# Reading an antibody interface with KhpA

The surface covered by this antibody Fv belonged to KhpA, an RNA-binding protein from Leifsonia xyli subsp. xyli. It combined a small hydrophobic patch on a helix with a glycine-rich loop, several basic side chains, and an acidic strand and tail. The heavy chain (HC) covered most of this surface, and the light chain (LC) reached a polar area beside it.

Target sequence: MLAPALTHVVKGIVDHPDDVRVVAKSSPRGEVLEVRVNPEDLGRVIGRSGRTAKALRTLVTALADGRRVRVDVVDD

Starting design: VH: QVQLVQSGAEVKKPGASVKVSCKASGYDLDDYFMHWVRQAPGQGLEWMGRIYLYNGRTKYAPRLQDRVTMTRDTSTSTVYMELSSLRSEDTAVYYCARLDFSDDVYWGQGTTVTVSS VL: DVVMTQSPLSLPVTLGQPASISCKSSQSLQARSGKLLLNWFQQRPGQSPRRLIYEGSKRDSGVPDRFSGSGSGTDFTLKISRVEAEDVGVYYCMQTKTLPFTFGQGTRLEIK

Predicted complex (target, then binder):
């Protein structure tokens, strides 16, 4: 539910939408959405002064309906 | 406005380690990459690696990967670069930099590290 | 690693005359989007580097319009239309397409 929504939004931001992968992982402390993008798109996903990443986290929090969910941008 | 202030000059012997700090001030101090770039005397620039302040994940230049460690302390907005097993070839000015892709670029003032017997 | 090759490595120029610096990459620096992932930096004597040009041709904030960047694929050029005394320093190209990020060797610009 959250992972497909975040995937859709991130695809709208990046230059390489086919490289977007969002993987939900469970932990004792809640769900983590790991966002992977083409390395050339890291700057777009983080955004100027981190504003885009912060907005993505706010969006996910609003959609989580009280569930604890974090968004992590992963460059592996 | 963002400012990057680095720790002072270091003199080290071969085989030692050095740890250089880079303190950021300004705004938005947790969702960016801090890069480290060094410059040997009279030489060009060499990218050493970067750390993402939000999660602490690092990428290092392969040439330095086994000797460099980058860490951060989010409570003080400070990034650290540690280089171990120092050699005379590591004598350089070490810079921290925010190299935002399409955004503003900020450089620290540089930290001279001298490795001599 | 992407190799960045600058020429010339030393560039003496008469004040008021144009200067041109070449940078060639061992691989294309063009993203799928068409963006050129190539930057130019200036380092004045005793100072930290300063970005002049990003995305191959876009001037950074506060950079005089006598500086221009051009190029495509693997061949890039920085031009200074009229060299001034304050332009003395070393100029580096830098690619940001592939890790590790790499710089050209530098071009030392001097007034003759």
């Amino acid at each position: 539910m959250l992972a497909p929504a975040l995937t859709h939004v991130v695809k709208g931001i990046v230059d390489h939408p086919d490289d977007v992968r969002v993987v939900a992982k469970s932990s004792p402390r809640g769900e983590v959405l790991e966002v992977r993008v083409n390395p050339e798109d890291l700057g777009r996903v983080i955004g100027r002064s981190g504003r885009t990443a912060k907005a993505l986290r706010t969006l996910v929090t609003a959609l989580a309906d009280g569930r604890r969910v974090r968004v992590d941008v992963v460059d592996d | 406005q963002v400012q990057l202030v680095q720790s002072g000059a270091e003199v080290k012997k071969p085989g030692a380690s050095v740890k250089v700090s880079c303190k950021a001030s300004g705004y938005d101090l947790d969702d960016y990459f801090m890069h480290w770039v060094r410059q040997a005397p009279g030489q060009g620039l060499e990218w050493m690696g970067r750390i993402y302040l939000y999660n602490g994940r690092t990428k290092y230049a392969p040439r330095l990967q086994d000797r460099v460690t980058m860490t951060r302390d989010t409570s003080t907005s400070t990034v650290y670069m540690e280089l171990s097993s120092l050699r005379s070839e590591d004598t350089a000015v070490y810079y921290c930099a925010r190299l935002d892709f399409s955004d503003d670029v900020y450089w620290g003032q540089g930290t001279t590290v001298t490795v001599s017997s | 690693d992407v190799v960045m090759t600058q020429s010339p490595l030393s560039l003496p120029v008469t004040l008021g005359q144009p200067a041109s610096i070449s940078c060639k990459s061992s691989q294309s620096l063009q993203a799928r989007s068409g963006k050129l992932l190539l930057n130019w930096f200036q380092q004045r004597p005793g100072q930290s580097p300063r970005r002049l040009i990003y995305e191959g041709s876009k001037r950074d904030s506060g950079v005089p319009d006598r500086f221009s960047g051009s190029g495509s694929g693997t061949d890039f050029t920085l031009k200074i239309s009229r060299v001034e005394a304050e332009d003395v320093g070393v100029y580096y190209c830098m690619q940001t397409k592939t890790l590790p990020f790499t710089f050209g060797q530098g071009t030392r610009l001097e007034i003759k």

Every structure and outcome here reflects a computational prediction, with nothing measured at the bench. Binder residues carry the prefix HC or LC, and unprefixed residues belong to the target. Numbering runs sequentially along each chain and follows no antibody scheme. Each variant was made from, and compared with, the best design so far, called the incumbent.

## 1. HC Y54N/S102D

HC Tyr54, in CDR-H2, lay against the target's Arg57 and hydrogen-bonded to it, while HC Ser102, in CDR-H3, had no consistent partner. With both substituted, predicted affinity rose sharply, and the variant became the incumbent.

HC Asn54 kept the hydrogen bond without the ring packing, and the backbone of HC Asp102 bonded to Arg48. Elsewhere, HC Leu29 met Lys54, HC Asp31 met Ala53 and LC Ala31 met Glu40, while LC Ser33 lost its bond to Asp15 and LC Lys97 left Glu40. The Fv may have settled into a better fit, but neither substitution could be credited alone.

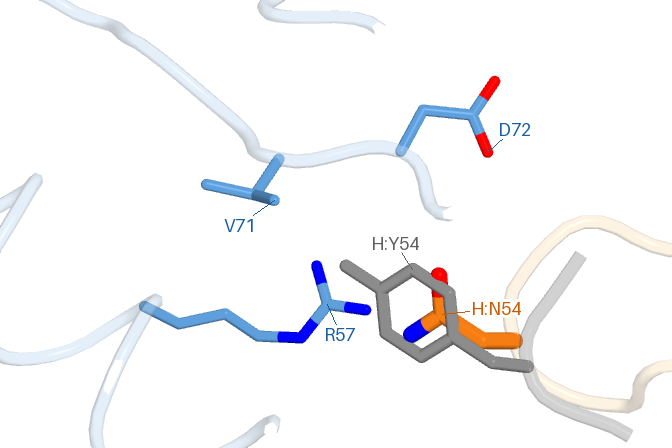
HC Y54N beside target Arg57, Val71 and Asp72, with the old side chain gray, the new one orange and target residues blue. In every panel, a dashed line is a polar contact in that particular model; the discussion ignores those that don't recur across predictions.

## 2. LC A31S

LC Ala31, in CDR-L1, rested against Glu40. The serine variant came out about level with the incumbent in the prediction and was not kept.

LC Ser31 only grazed Glu40. LC Ser33 regained its bond to Asp15, while HC Leu29 left Lys54. The added hydroxyl apparently found nothing useful to do.

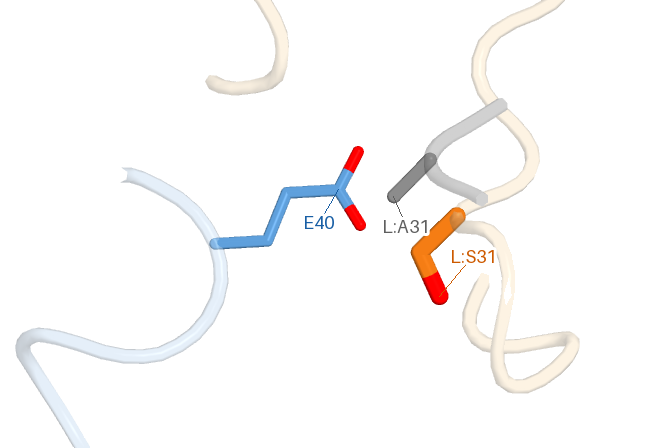
LC A31S beside target Glu40.

## 3. LC R32K

LC Arg32 leaned on His16, formed a salt bridge with Asp19 and bonded through its backbone to Glu40. The computed affinity with lysine roughly equalled that of the incumbent, which stayed.

LC Lys32 preserved the His16 and Glu40 contacts but lost the salt bridge. That bridge probably contributed little, as is common for ion pairs exposed to water.

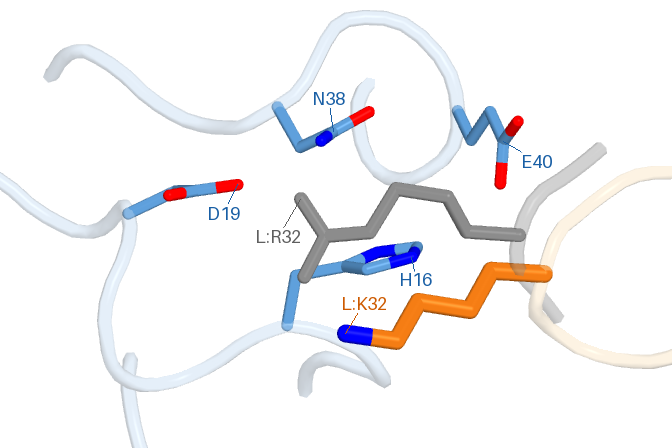
LC R32K with target His16, Asp19 and Glu40.

## 4. HC F33Y

HC Phe33, in CDR-H1, touched hydrophobic Leu42 and Ile46 as well as acidic Asp75. The predicted verdict on tyrosine was slightly better, and the substitution was carried forward.

HC Tyr33 gave up Leu42, stayed against Ile46 and Asp75, and added a hydrogen bond to Asp75. HC Phe101 also reached Ile46. Tyrosine plausibly suited this boundary because it offered a ring to the hydrophobic side and a hydroxyl to the carboxylate.

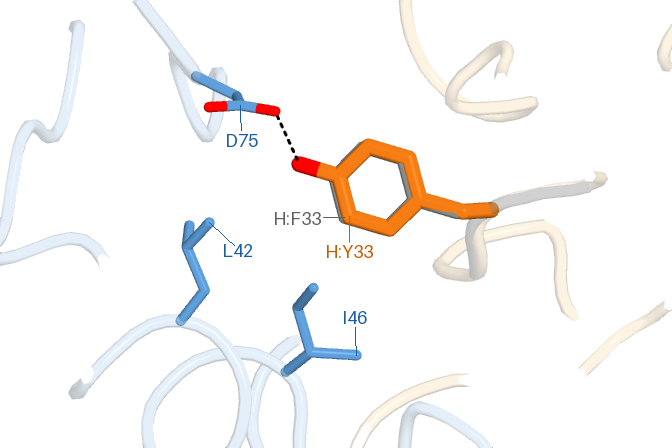
HC F33Y with target Leu42, Ile46 and Asp75.

## 5. HC Y52V

HC Tyr52, in CDR-H2, also packed against Ile46. With valine there, predicted binding was far poorer, and the incumbent stood.

The complex could not be modelled with confidence, so there were no new contacts to interpret. A short, branched side chain may have been unable to cover Ile46 as the ring had.

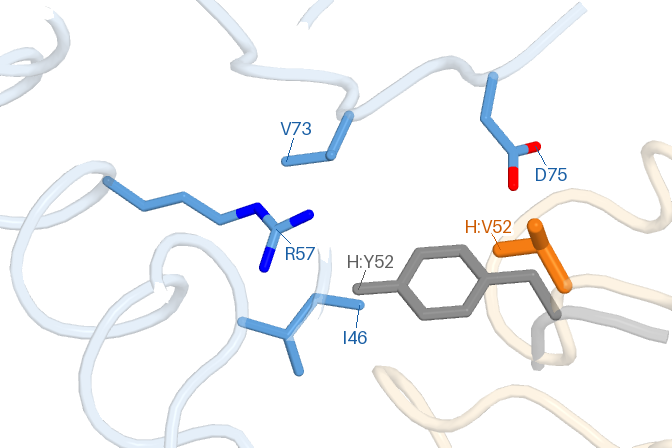
HC Y52V with target Ile46, Arg57, Val73 and Asp75.

## 6. HC N55I

HC Asn55, in CDR-H2, hydrogen-bonded to Asp72 and to the backbone of Val73 on the target's strand. Isoleucine was modelled as a strongly affinity-reducing substitution and was dropped.

No reliable binding arrangement emerged. Isoleucine is close to asparagine in size, but its side chain cannot form hydrogen bonds, so it probably left the strand's polar groups unsatisfied.

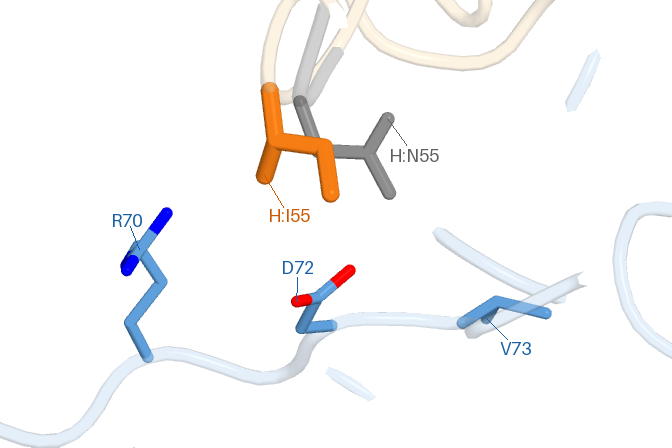
HC N55I with target Arg70, Asp72 and Val73.

## 7. HC N55S

Here a small hydroxyl side chain replaced the same amide that bonded to Asp72 and Val73. Predicted affinity fell relative to the incumbent, which was retained.

HC Ser55 merely brushed Asp72 and made neither bond. Among other shifts, HC Tyr33 lost Ile46 and HC Asp103 gained a salt bridge with Arg48. Polarity alone seemed insufficient, and the position likely needed asparagine's reach and geometry.

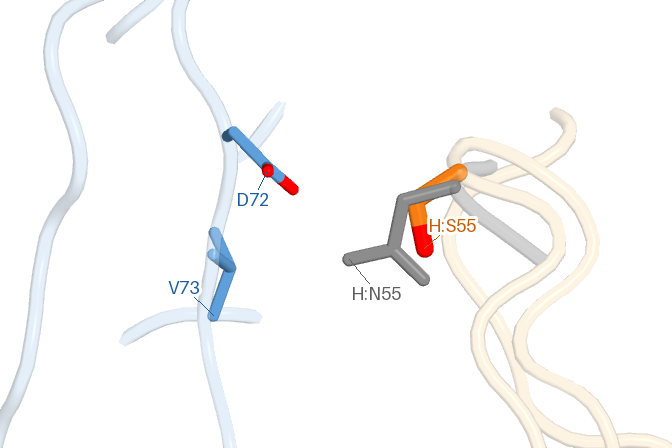
HC N55S with target Asp72 and Val73.

## 8. HC N55K / LC A31Q

This variant replaced both the strand-binding HC Asn55 and LC Ala31, which sat against Glu40. It came out far behind the incumbent in the prediction and was set aside.

The Fv's placement was too uncertain to assign contacts. Losing the asparagine was a plausible cause, given the isoleucine and serine results, although an effect of the glutamine could not be excluded.

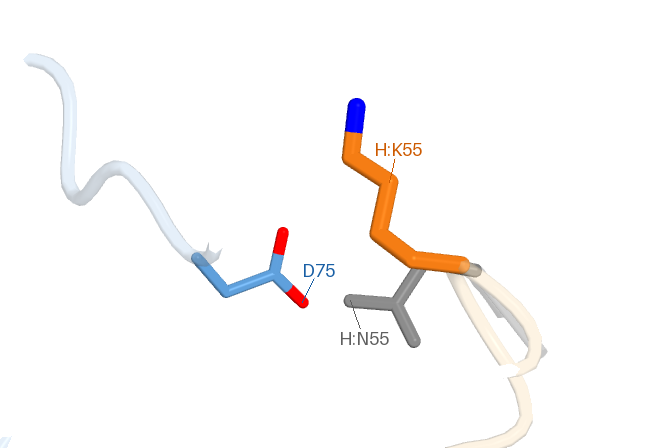
HC N55K near target Asp75, with the old binder laid onto the new pose.

## 9. LC R32Y

An aromatic ring took the place of LC Arg32, the partner of His16, Asp19 and Glu40. The expected affinity about matched that of the incumbent, so arginine remained.

LC Tyr32 lay against His16 and Glu40 and kept the backbone bond, while HC Tyr33 lost its packing with Asp75. Again the Asp19 salt bridge looked dispensable.

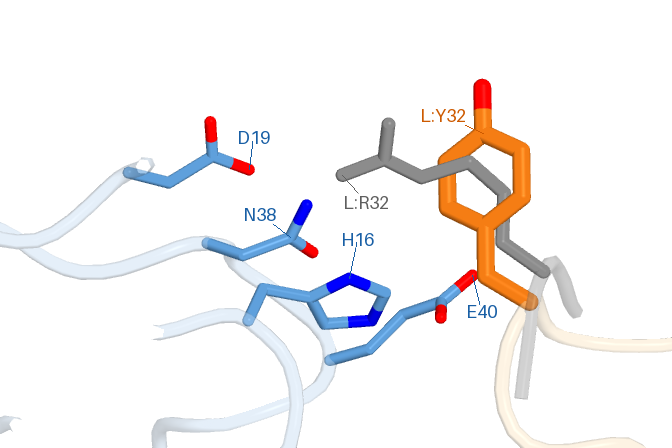
LC R32Y with target His16, Asp19 and Glu40.

## 10. LC R32S/S33Y

The same arginine was changed together with LC Ser33, which only skimmed Asp15, His16 and Glu40. In a word, the prediction was neutral, and neither substitution was kept.

LC Ser32 hydrogen-bonded to His16 and Glu40 and retained the backbone bond, but no longer packed against His16. LC Tyr33 rested on Asp15 and bonded to its backbone. Gains and losses may have cancelled, since new hydrogen bonds must also repay the cost of displacing water.

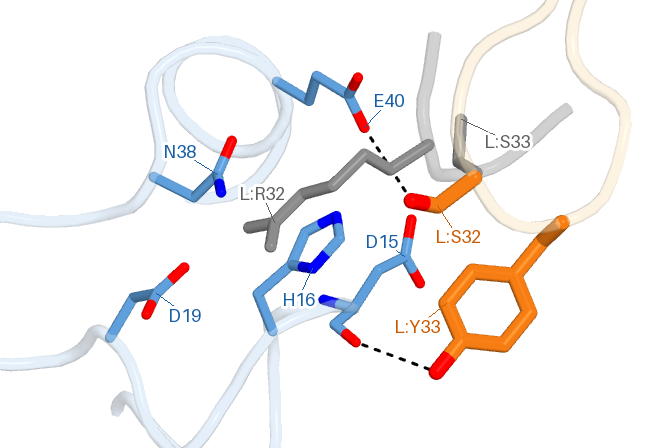
LC R32S/S33Y with target Asp15, His16, Asp19 and Glu40.

## 11. HC F101Y / LC S33H

HC Phe101, in CDR-H3, covered Leu42, Gly43 and Ile46 on the helix, whereas LC Ser33 made only glancing contacts. With both replaced, binding was expected to be much poorer, and the incumbent held.

The prediction gave no dependable structure of the complex. Glycine lets a ring lie close to a helix, and an added hydroxyl may have been hard to accommodate there. The histidine's share of the loss was unknown.

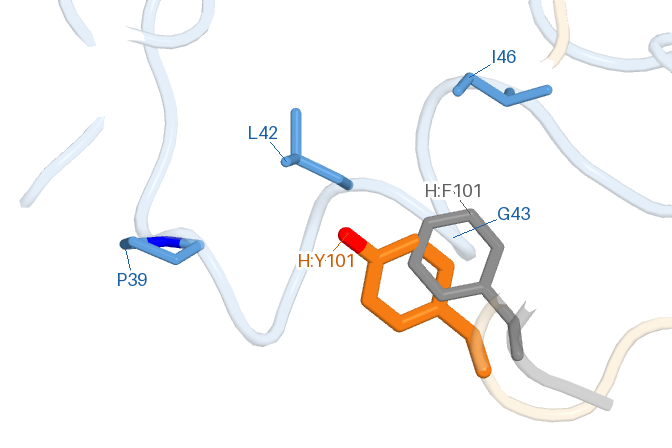
HC F101Y with target Pro39, Leu42, Gly43 and Ile46.

## 12. LC A31R

The small LC Ala31, tucked against Glu40, became a long, positively charged arginine. This was computed to be an affinity-reducing substitution and was not adopted.

LC Arg31 touched Asp15 and bonded to the backbone of Glu40, but it also approached Arg44. Repulsion between these arginines, perhaps with the loss of HC Leu29 from Lys54, may have outweighed the contacts gained here and in the heavy chain.

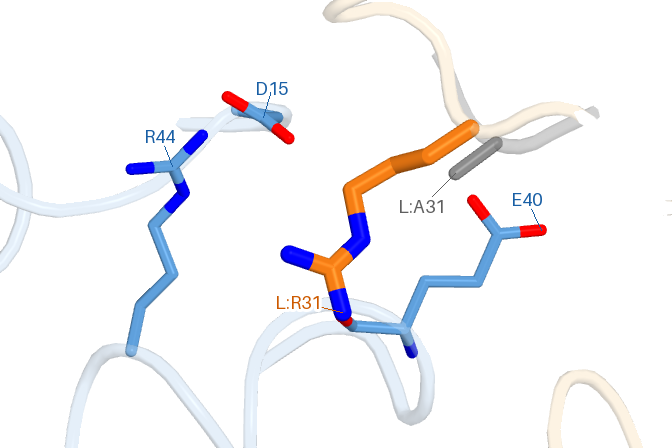
LC A31R with target Asp15, Glu40 and Arg44, the old binder laid onto the new pose.

## 13. LC R32T

Threonine, small and branched, replaced LC Arg32 beside His16, Asp19 and Glu40. Predicted affinity rose slightly, making this variant the incumbent.

LC Thr32 hydrogen-bonded to His16 and Glu40 while keeping both the His16 packing and the backbone bond. Lysine and tyrosine had offered packing without those side-chain bonds, and serine, in its paired variant, the reverse. Combining the two may have given threonine its small advantage.

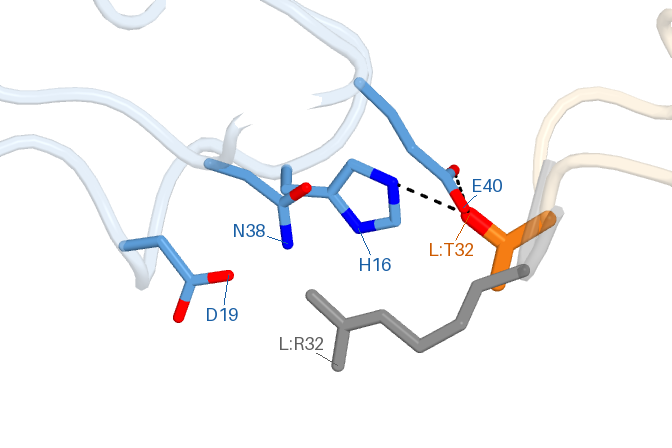
LC R32T with target His16, Asp19 and Glu40.

## 14. LC K35Y

LC Lys35, in CDR-L1, sat close to the like charge of Arg44. The tyrosine variant came out behind the incumbent in predicted affinity, so lysine stayed.

LC Tyr35 removed that charge pairing and bonded to the backbone of Glu40. Although other contacts also formed, packing was lost between LC Ala31 and Glu40, HC Leu29 and Lys54, and HC Tyr33 and Asp75. The bulky ring may have shifted the Fv at a cost greater than the local benefit.

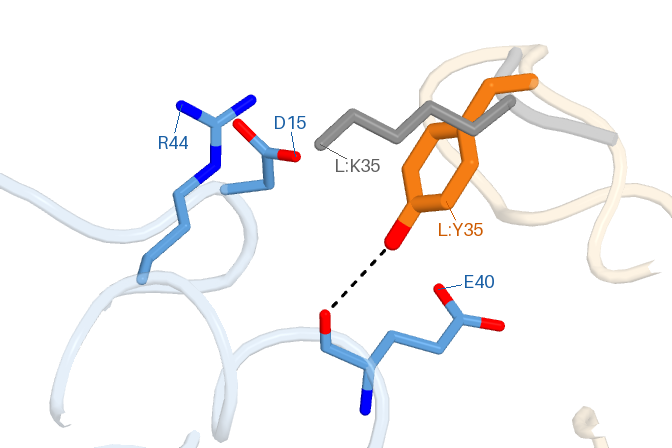
LC K35Y with target Asp15, Glu40 and Arg44.

## 15. HC K59N/F101M

HC Lys59, in CDR-H2, scarcely reached Asp75 and Asp76, while HC Phe101 lay across Leu42, Gly43 and Ile46. The modelled affinity of the double variant trailed the incumbent's by a wide margin, and it was discarded.

The binder could not be placed reliably. Exchanging a flat ring for flexible methionine was the likelier cause, though neither substitution was tested alone.

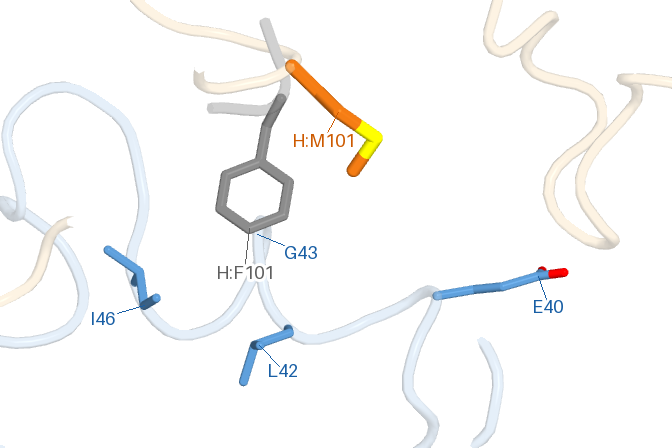
HC F101M with target Glu40, Leu42, Gly43 and Ile46.

## The final design and what KhpA asked of it

Variant 13 was the best overall, carrying HC F33Y/Y54N/S102D and LC R32T. It was predicted to bind far better than the start, with a confidently modelled interface.

Final design: VH: QVQLVQSGAEVKKPGASVKVSCKASGYDLDDYYMHWVRQAPGQGLEWMGRIYLNNGRTKYAPRLQDRVTMTRDTSTSTVYMELSSLRSEDTAVYYCARLDFDDDVYWGQGTTVTVSS VL: DVVMTQSPLSLPVTLGQPASISCKSSQSLQATSGKLLLNWFQQRPGQSPRRLIYEGSKRDSGVPDRFSGSGSGTDFTLKISRVEAEDVGVYYCMQTKTLPFTFGQGTRLEIK

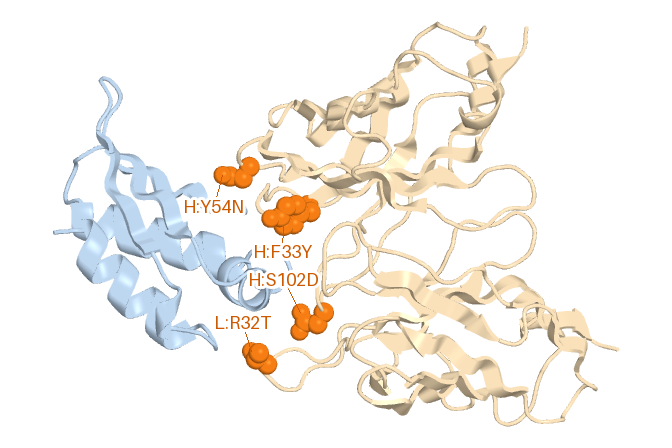
The whole final complex, with the target pale blue, the binder pale orange and side chains that differ from the start as orange spheres.

The predictions favored aromatic rings around the target's Ile46: HC Tyr52, HC Phe101 and HC Tyr33, whose hydroxyl also reached Asp75. Beside them, they favored asparagine at HC 55 to bond with the strand at Asp72 and Val73. The largest gain came from HC Asn54 and HC Asp102 as a pair, facing the target's Arg57 and Arg48. Complementary charges surrounded these contacts, although they were never varied: HC Asp31 and HC Asp104 met target arginines, and HC Arg50 and HC Arg57 met target aspartates.

The light chain was more tolerant, with a predicted preference for a small residue at LC 31 and, narrowly, threonine at LC 32. The predictions argued against valine at HC 52, replacing HC Asn55, arginine at LC 31 and tyrosine at LC 35. Altering HC Phe101 also looked risky, though that evidence came only from paired substitutions. Extra contacts at the edge were no guarantee of better predicted binding, which appeared to depend most on preserving the heavy chain's fit to the helix and strand.